# A minibinder against POP5

The target is ribonuclease P/MRP protein subunit POP5 from Pentapetalae.

Target sequence: MVGFKNSYMVMEVLLDPNKEISGDDPIVVTQFNISKAIKDGILVNFGECGLASSLGSFQVKYVNPITKLCVMRASRDEYQKIWSSISMVRSIGNCPVLFNLLDLSGKFFKYEAKLACS

Starting binder: PSFLKKEAIKNLAKAFKNMFKEFIKIIEDGELDDEDIEVFKKLFKVFKRVFARRIKRILKREQ

Structure prediction before any mutation:
């Protein structure tokens, strides 16, 4: 029985797309900051009901503050909301960032990502 | 390559090496099912691709 399908998302955090990678940046790429930024994005884009429905289905599984690569897990039912919110994040605290979703590990995300972009 | 490019590549390689070590330890601890192993293979592939792209960007920088 196929009851629960989860998608893993690999995300890169980019600091200001017009600047070179710098060692001067504060350490802002942490599990707490990434999780908060995405949840805040969900709240802004989908309201309190949207955030509440995603709280149990979204996990930040791994964050590397040096490589700025993140691995996240979400249920299929919520991934479109999370993906949309990720694409609209512009800062962590006072640090301008962009989230670049690189790939998802899971056979259904690739199809759904293609459909969701339209 | 210039001194700055070599330094950047060394720092990048160290960071990625440490990241891969963390993931290998998760595998060694043996708490993965078949679906998790498939995910890990894809994650490693993505991480290797990012590493290669970042190396390429460092080598293409103008000073």
């Amino acid at each position: 029985m196929v009851g629960f399908k989860n998608s893993y998302m690999v995300m890169e955090v980019l600091l200001d797309p017009n600047k070179e990678i710098s060692g001067d940046d504060p350490i802002v790429v942490t599990q707490f900051n990434i999780s908060k930024a995405i949840k805040d994005g969900i709240l802004v884009n989908f309201g309190e009901c949207g955030l509440a429905s995603s709280l149990g289905s979204f996990q930040v599984k791994y964050v590397n503050p040096i490589t700025k690569l993140c691995v996240m897990r979400a249920s299929r039912d919520e991934y479109q909301k999370i993906w949309s919110s990720i694409s609209m994040v512009r800062s962590i605290g006072n640090c301008p960032v962009l989230f670049n979703l690189l790939d998802l590990s899971g056979k259904f995300f690739k199809y759904e990502a293609k459909l969701a972009c339209s | 390559p210039s001194f700055l490019k070599k330094e950047a590549i060394k720092n990048l390689a160290k960071a990625f090496k440490n990241m891969f070590k963390e993931f290998i330890k998760i595998i060694e601890d043996g708490e993965l099912d078949d679906e998790d192993i498939e995910v890990f293979k894809k994650l490693f592939k993505v991480f290797k691709r990012v590493f290669a792209r970042r190396i390429k960007r460092i080598l293409k920088r103008e000073q």

All structures and binding outcomes described here come from prediction, and none has been measured.

## The binder's first helix

The M19E mutant is predicted to bind far worse than the starting design, which serves as the baseline. Binder Met19, in the first helix, lies against target Tyr62, Asn64, Thr67 and Leu69. Glutamate forms hydrogen bonds to Tyr62 and Thr67 but gives up Asn64 and Leu69, and the binder shifts, losing the hydrogen bond from its Glu22 to Tyr62. The new bonds probably cannot repay the cost of drawing a carboxylate out of water into a partly nonpolar site.

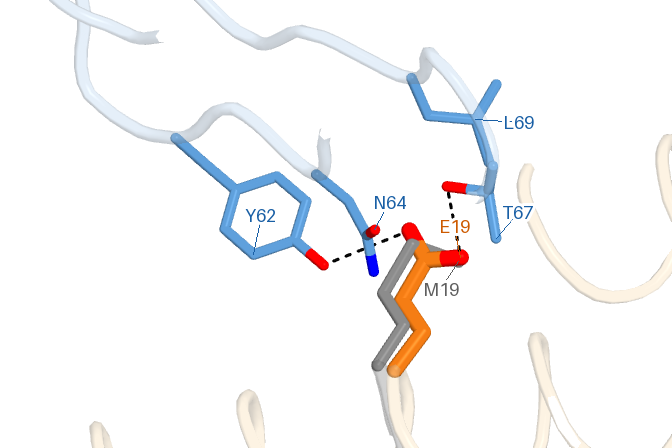
M19E beside target Tyr62, Asn64, Thr67 and Leu69, with the old side chain in gray, the new one in orange and target residues in blue. Only one of the repeated predictions is pictured each time, with dashes for its possible hydrogen bonds; the text follows the consensus of the predictions, so the two can differ.

One turn earlier in the helix, F16K is predicted to diminish binding greatly. Binder Phe16 rests on target Thr67 and Leu69, whose methyl groups offer a natural surface for an aromatic ring. The lysine mutant cannot be placed reliably on the target, so its contacts are unknown. A flexible, charged side chain is presumably a poor cover for this patch.

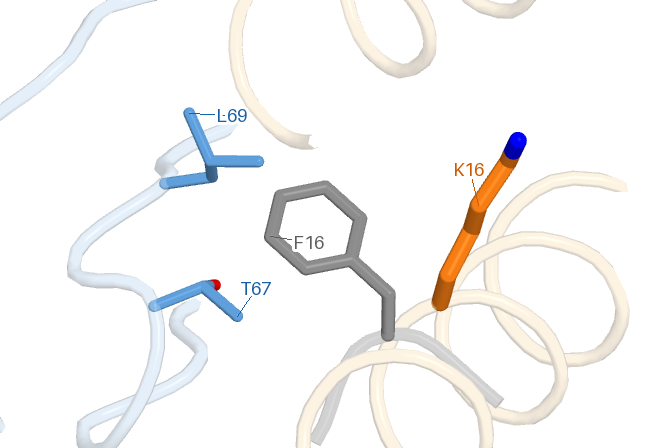
The F16K substitution, with target Thr67 and Leu69.

F16M, which keeps the same position nonpolar, is also predicted to bind far worse. Again no dependable arrangement of the complex emerges. Since methionine carries no charge, the lysine result is unlikely to reflect charge alone: target Thr67 and Leu69 may need the breadth and rigidity of the ring.

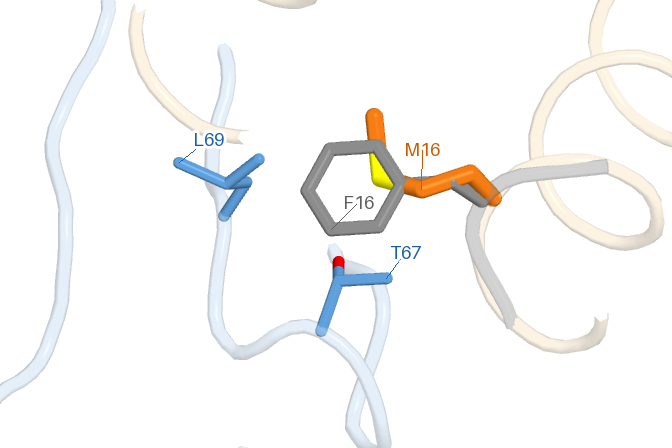
F16M superimposed on the baseline pose, next to target Thr67 and Leu69.

Removing a side chain with M19G brings a large loss of predicted binding. Glycine only grazes target Tyr62 and Asn64 and has none of methionine's contact with Thr67 and Leu69. The binder resettles, gaining a backbone hydrogen bond between its Ala15 and target Asn64, while its Phe23 moves from target Tyr62 to Val71 and its Glu22 loses the bond to Tyr62. Together with M19E, this suggests that position 19 needs nonpolar bulk. Glycine may also loosen the helix.

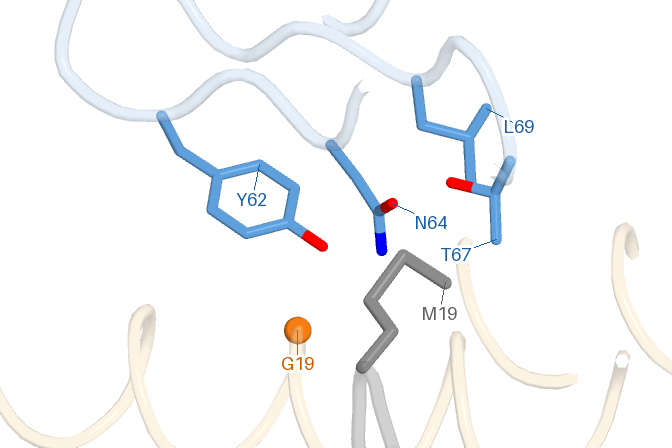
M19G among target Tyr62, Asn64, Thr67 and Leu69.

The charge reversal E22K is predicted to diminish binding, though less severely. Binder Glu22 both touches target Tyr62 and forms a hydrogen bond with it. Lysine keeps the contact but loses the bond, and the binder moves. A carboxylate can accept a hydrogen bond from the tyrosine hydroxyl and an ammonium group cannot, which plausibly accounts for the difference.

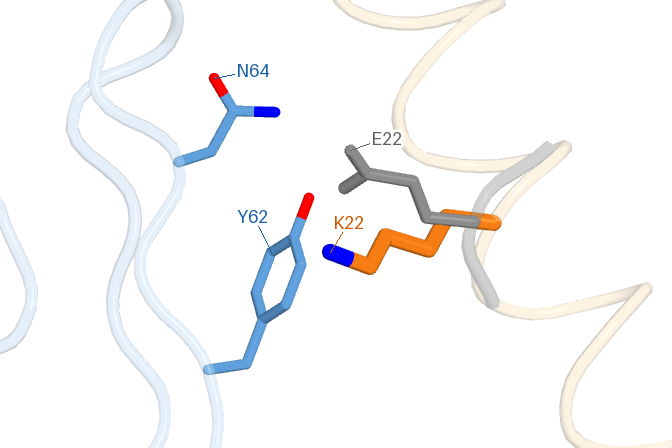
E22K alongside target Tyr62 and Asn64.

## The middle and far end of the second helix

In the second helix, R54M is predicted to bind much worse than the baseline, which is still the starting design. Binder Arg54 forms a salt bridge with target Glu12 and a hydrogen bond to the backbone of Thr67. Methionine merely leans on Thr67. As the binder shifts, its Val39 and Leu43 leave target Tyr8 and Val71, respectively, and its Glu22 loses the bond to Tyr62. The arginine's polar contacts therefore seem to help align the whole interface.

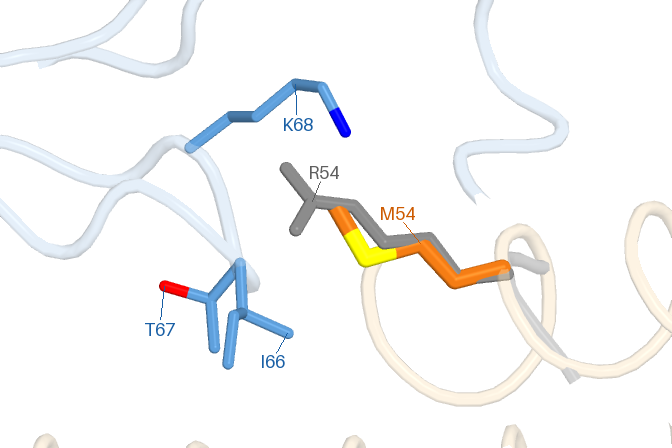
R54M near target Ile66, Thr67 and Lys68, with the baseline binder overlaid on the mutant's pose.

A steep fall in predicted binding follows F47K. Binder Phe47, midway along the second helix, sits against target Val10 and Leu69, both on strands. The mutant yields no trustworthy model of the complex. A likely reason is that these aliphatic side chains favor a large nonpolar partner and offer nothing to stabilize a buried charge.

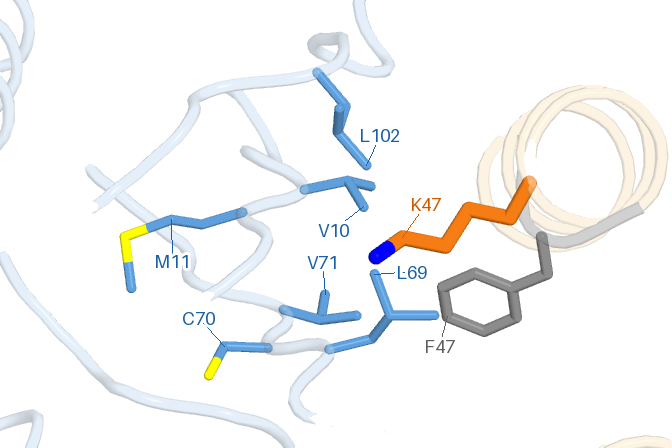
F47K placed on the baseline pose, with nearby target residues including Val10, Leu69, Val71 and Leu102.

Next door, V46S leaves predicted binding essentially unchanged. Binder Val46 touches target Val10 and Leu102, whereas serine reaches only Leu102. The binder adjusts its position and its Leu43 picks up Val10, perhaps making good the loss. Position 46 thus appears to tolerate a small polar residue, but the baseline keeps valine.

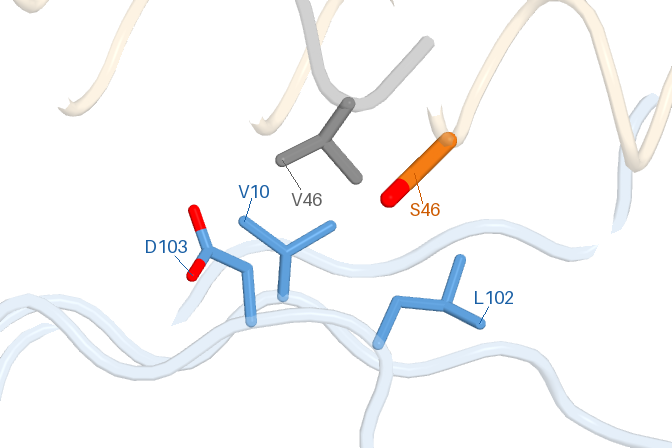
V46S with target Val10, Leu102 and Asp103.

The truncation R54A is predicted to diminish binding sharply. Alanine's methyl group can reproduce neither the salt bridge to target Glu12 nor the hydrogen bond to the Thr67 backbone, and the mutant's placement is uncertain. Because alanine and methionine both suit helices, the missing polar head is a likelier cause than damage to the helix.

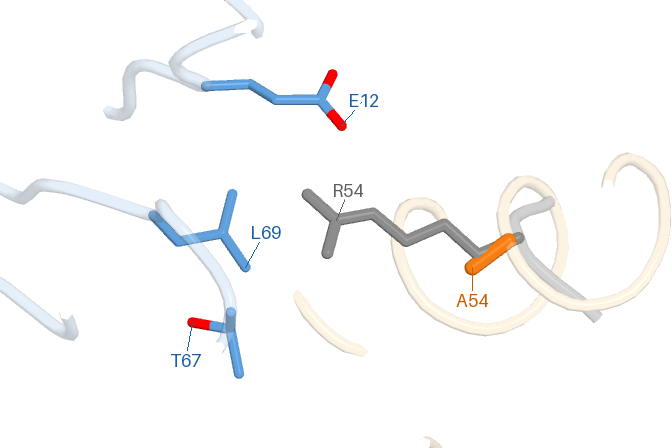
R54A overlaid on the baseline pose, with target Glu12, Thr67 and Leu69.

## Around target Tyr62 and Thr67

Back in the first helix, F16I is predicted to bind far worse. Isoleucine is strongly hydrophobic, yet the mutant has no well-defined position on the target. With lysine, methionine and isoleucine all faring badly, the simplest inference is that target Thr67 and Leu69 favor the size and flat shape of binder Phe16, beyond its nonpolar character.

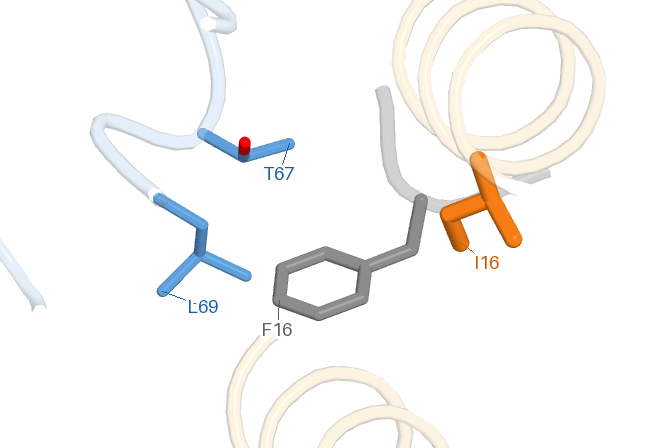
F16I next to target Thr67 and Leu69.

The same exchange two turns along, F23I, is predicted to boost binding, and this mutant becomes the baseline. Binder Phe23 lies against target Tyr62, and Ile23 does likewise, so the contacts do not explain the gain. The smaller side chain may simply fit more comfortably. Set beside F16I, the result shows how much the effect of a substitution depends on its surroundings.

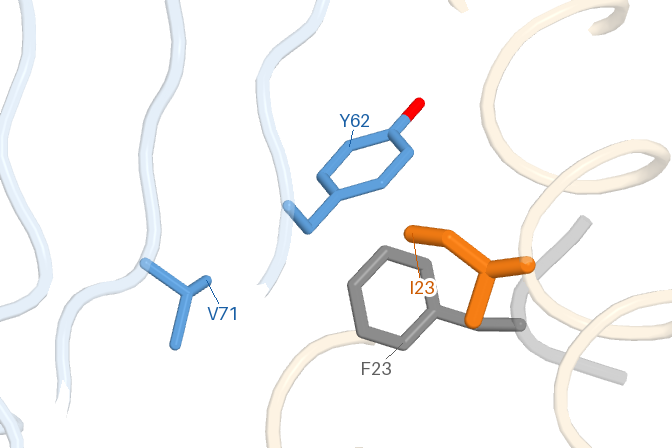
The F23I substitution beside target Tyr62 and Val71.

On this new baseline, R54K is predicted to bind much worse despite keeping the positive charge. Lysine retains the hydrogen bond to the target's Thr67 backbone, but loses the salt bridge with Glu12 and ends up near the like charge of target Lys68. The binder shifts, breaking hydrogen bonds from its Glu22 to target Tyr62 and from its Asp36 to target Tyr8. All the substitutions at position 54 point to arginine's long, forked guanidinium group, which can engage Glu12 and the backbone together.

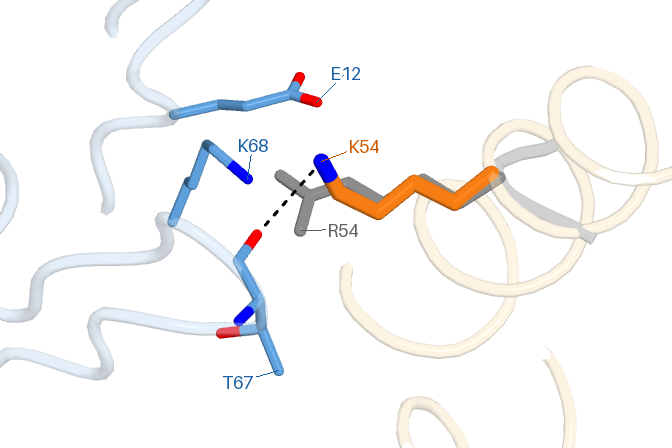
R54K with target Glu12, Thr67 and Lys68, the baseline binder superimposed on the mutant's pose.

## The near end of the second helix and the periphery

E38I, near the start of the second helix, is predicted to bind better and joins F23I in the baseline. Binder Glu38 has no lasting contact with the target, but isoleucine meets Phe4 in the target's N-terminal loop. Other contacts appear as well: binder Asp36 gains a backbone hydrogen bond with target Tyr8, binder Lys42 forms a salt bridge with target Asp103, and binder Val46 touches that same aspartate. Giving Phe4 a nonpolar partner probably helps seat this end of the helix.

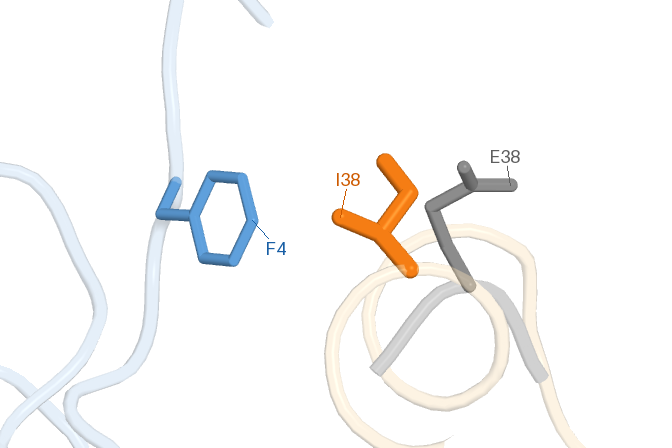
E38I and target Phe4.

Lengthening an acidic side chain with D36E makes no appreciable difference to predicted binding. Binder Asp36 hydrogen-bonds to target Tyr8 and forms salt bridges with Lys61 and Arg73. Glutamate still touches Tyr8 and pairs with Lys61, but lacks those hydrogen bonds and the link to Arg73. Binder Asp33 also loses Arg73, while binder Glu35 trades a hydrogen bond to the target's Asn6 backbone for one to Tyr8. This polar network seems able to rearrange at little cost. Aspartate stays in the baseline.

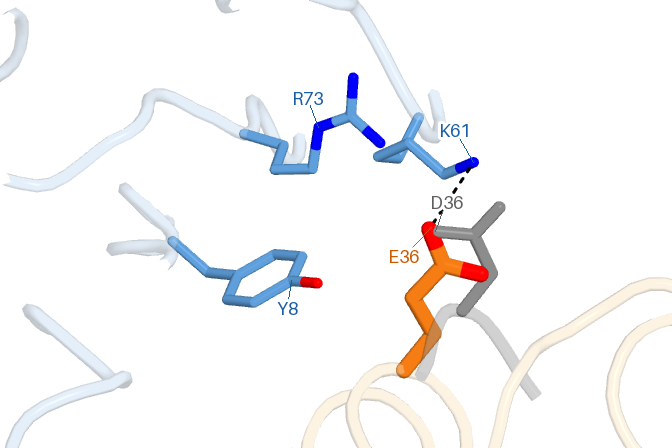
D36E among target Tyr8, Lys61 and Arg73.

K42W, further along the second helix, is predicted to diminish binding. Binder Lys42 pairs with target Asp103, whereas tryptophan spreads across target Tyr8, Val10, Asp103, Leu104 and Ser105, and binder Arg49 takes over the salt bridge. However, binder Asp33 loses target Arg73, and binder Glu35 and Asp36 lose their backbone hydrogen bonds with target Asn6 and Tyr8. The bulky ring may disturb the start of the helix by more than its extra packing is worth, although D36E absorbs some of the same losses.

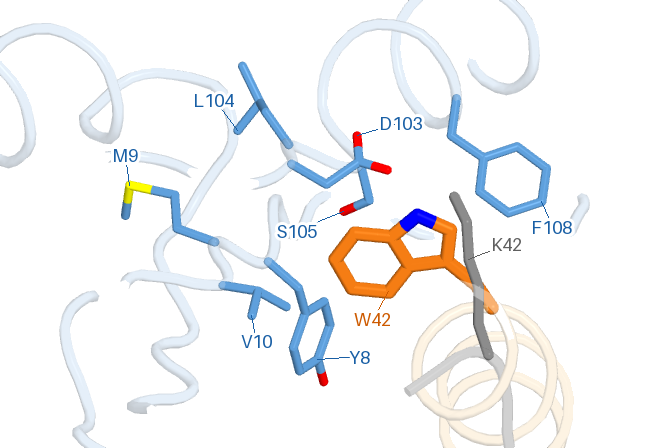
K42W with surrounding target residues including Tyr8, Val10, Asp103, Leu104 and Ser105.

The E62P mutant is predicted to bind about as well as the baseline and is not carried forward. Binder position 62 lies in the C-terminal tail, where neither glutamate nor proline makes a persistent contact with the target. Proline's restricted backbone is probably harmless here because it falls outside the helices.

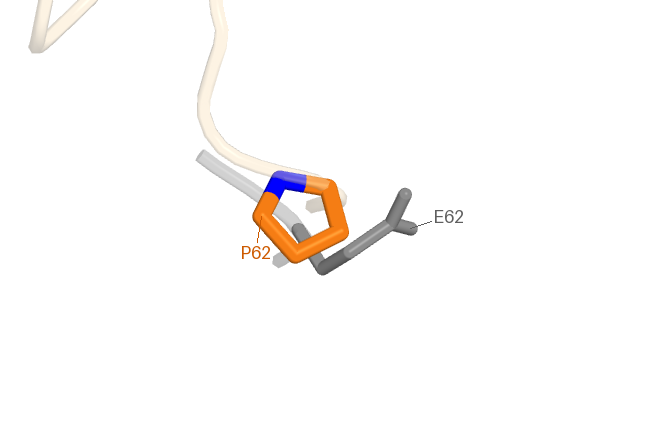
The E62P substitution, with no target residue near enough to be drawn.

## The interface as a whole

The best design overall is F23I/E38I, which is predicted to bind far better than the starting design, with a confidently modelled interface.

Final binder: PSFLKKEAIKNLAKAFKNMFKEIIKIIEDGELDDEDIIVFKKLFKVFKRVFARRIKRILKREQ

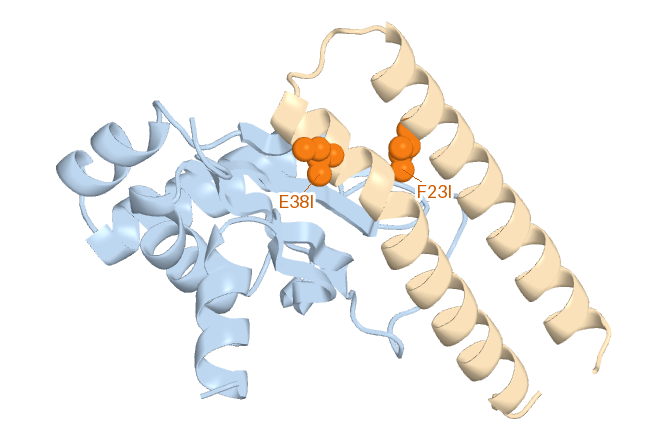
The final complex, with the target in pale blue, the binder in pale orange and the side chains of binder Ile23 and Ile38 as orange spheres.

The predictions favor a binder that covers the target's Val10, Tyr62, Thr67 and Leu69 with well-fitted nonpolar side chains. Binder Phe16, Met19 and Phe47 carry this core, with phenylalanine preferred at position 16 even over methionine and isoleucine. Binder Leu43 and Val50 extend the modelled packing to target Val71 and Leu102, though neither is tested by substitution. Isoleucine is favored over phenylalanine at binder position 23, and over glutamate at position 38, where it reaches target Phe4.

Around the core, the predictions favor specific polar partners on the binder: Arg54 for target Glu12 and the Thr67 backbone, Glu22 for target Tyr62, and Lys42 for target Asp103. The binder's acidic Asp33, Glu35 and Asp36 face the target's N-terminal segment, Lys61 and Arg73, and either acid serves at position 36. Serine at binder position 46 and proline at 62 are tolerated without benefit. The changes to avoid are charges or cavities in the nonpolar core, a positive charge at position 22, tryptophan's bulk at position 42, and replacing Arg54, even with lysine.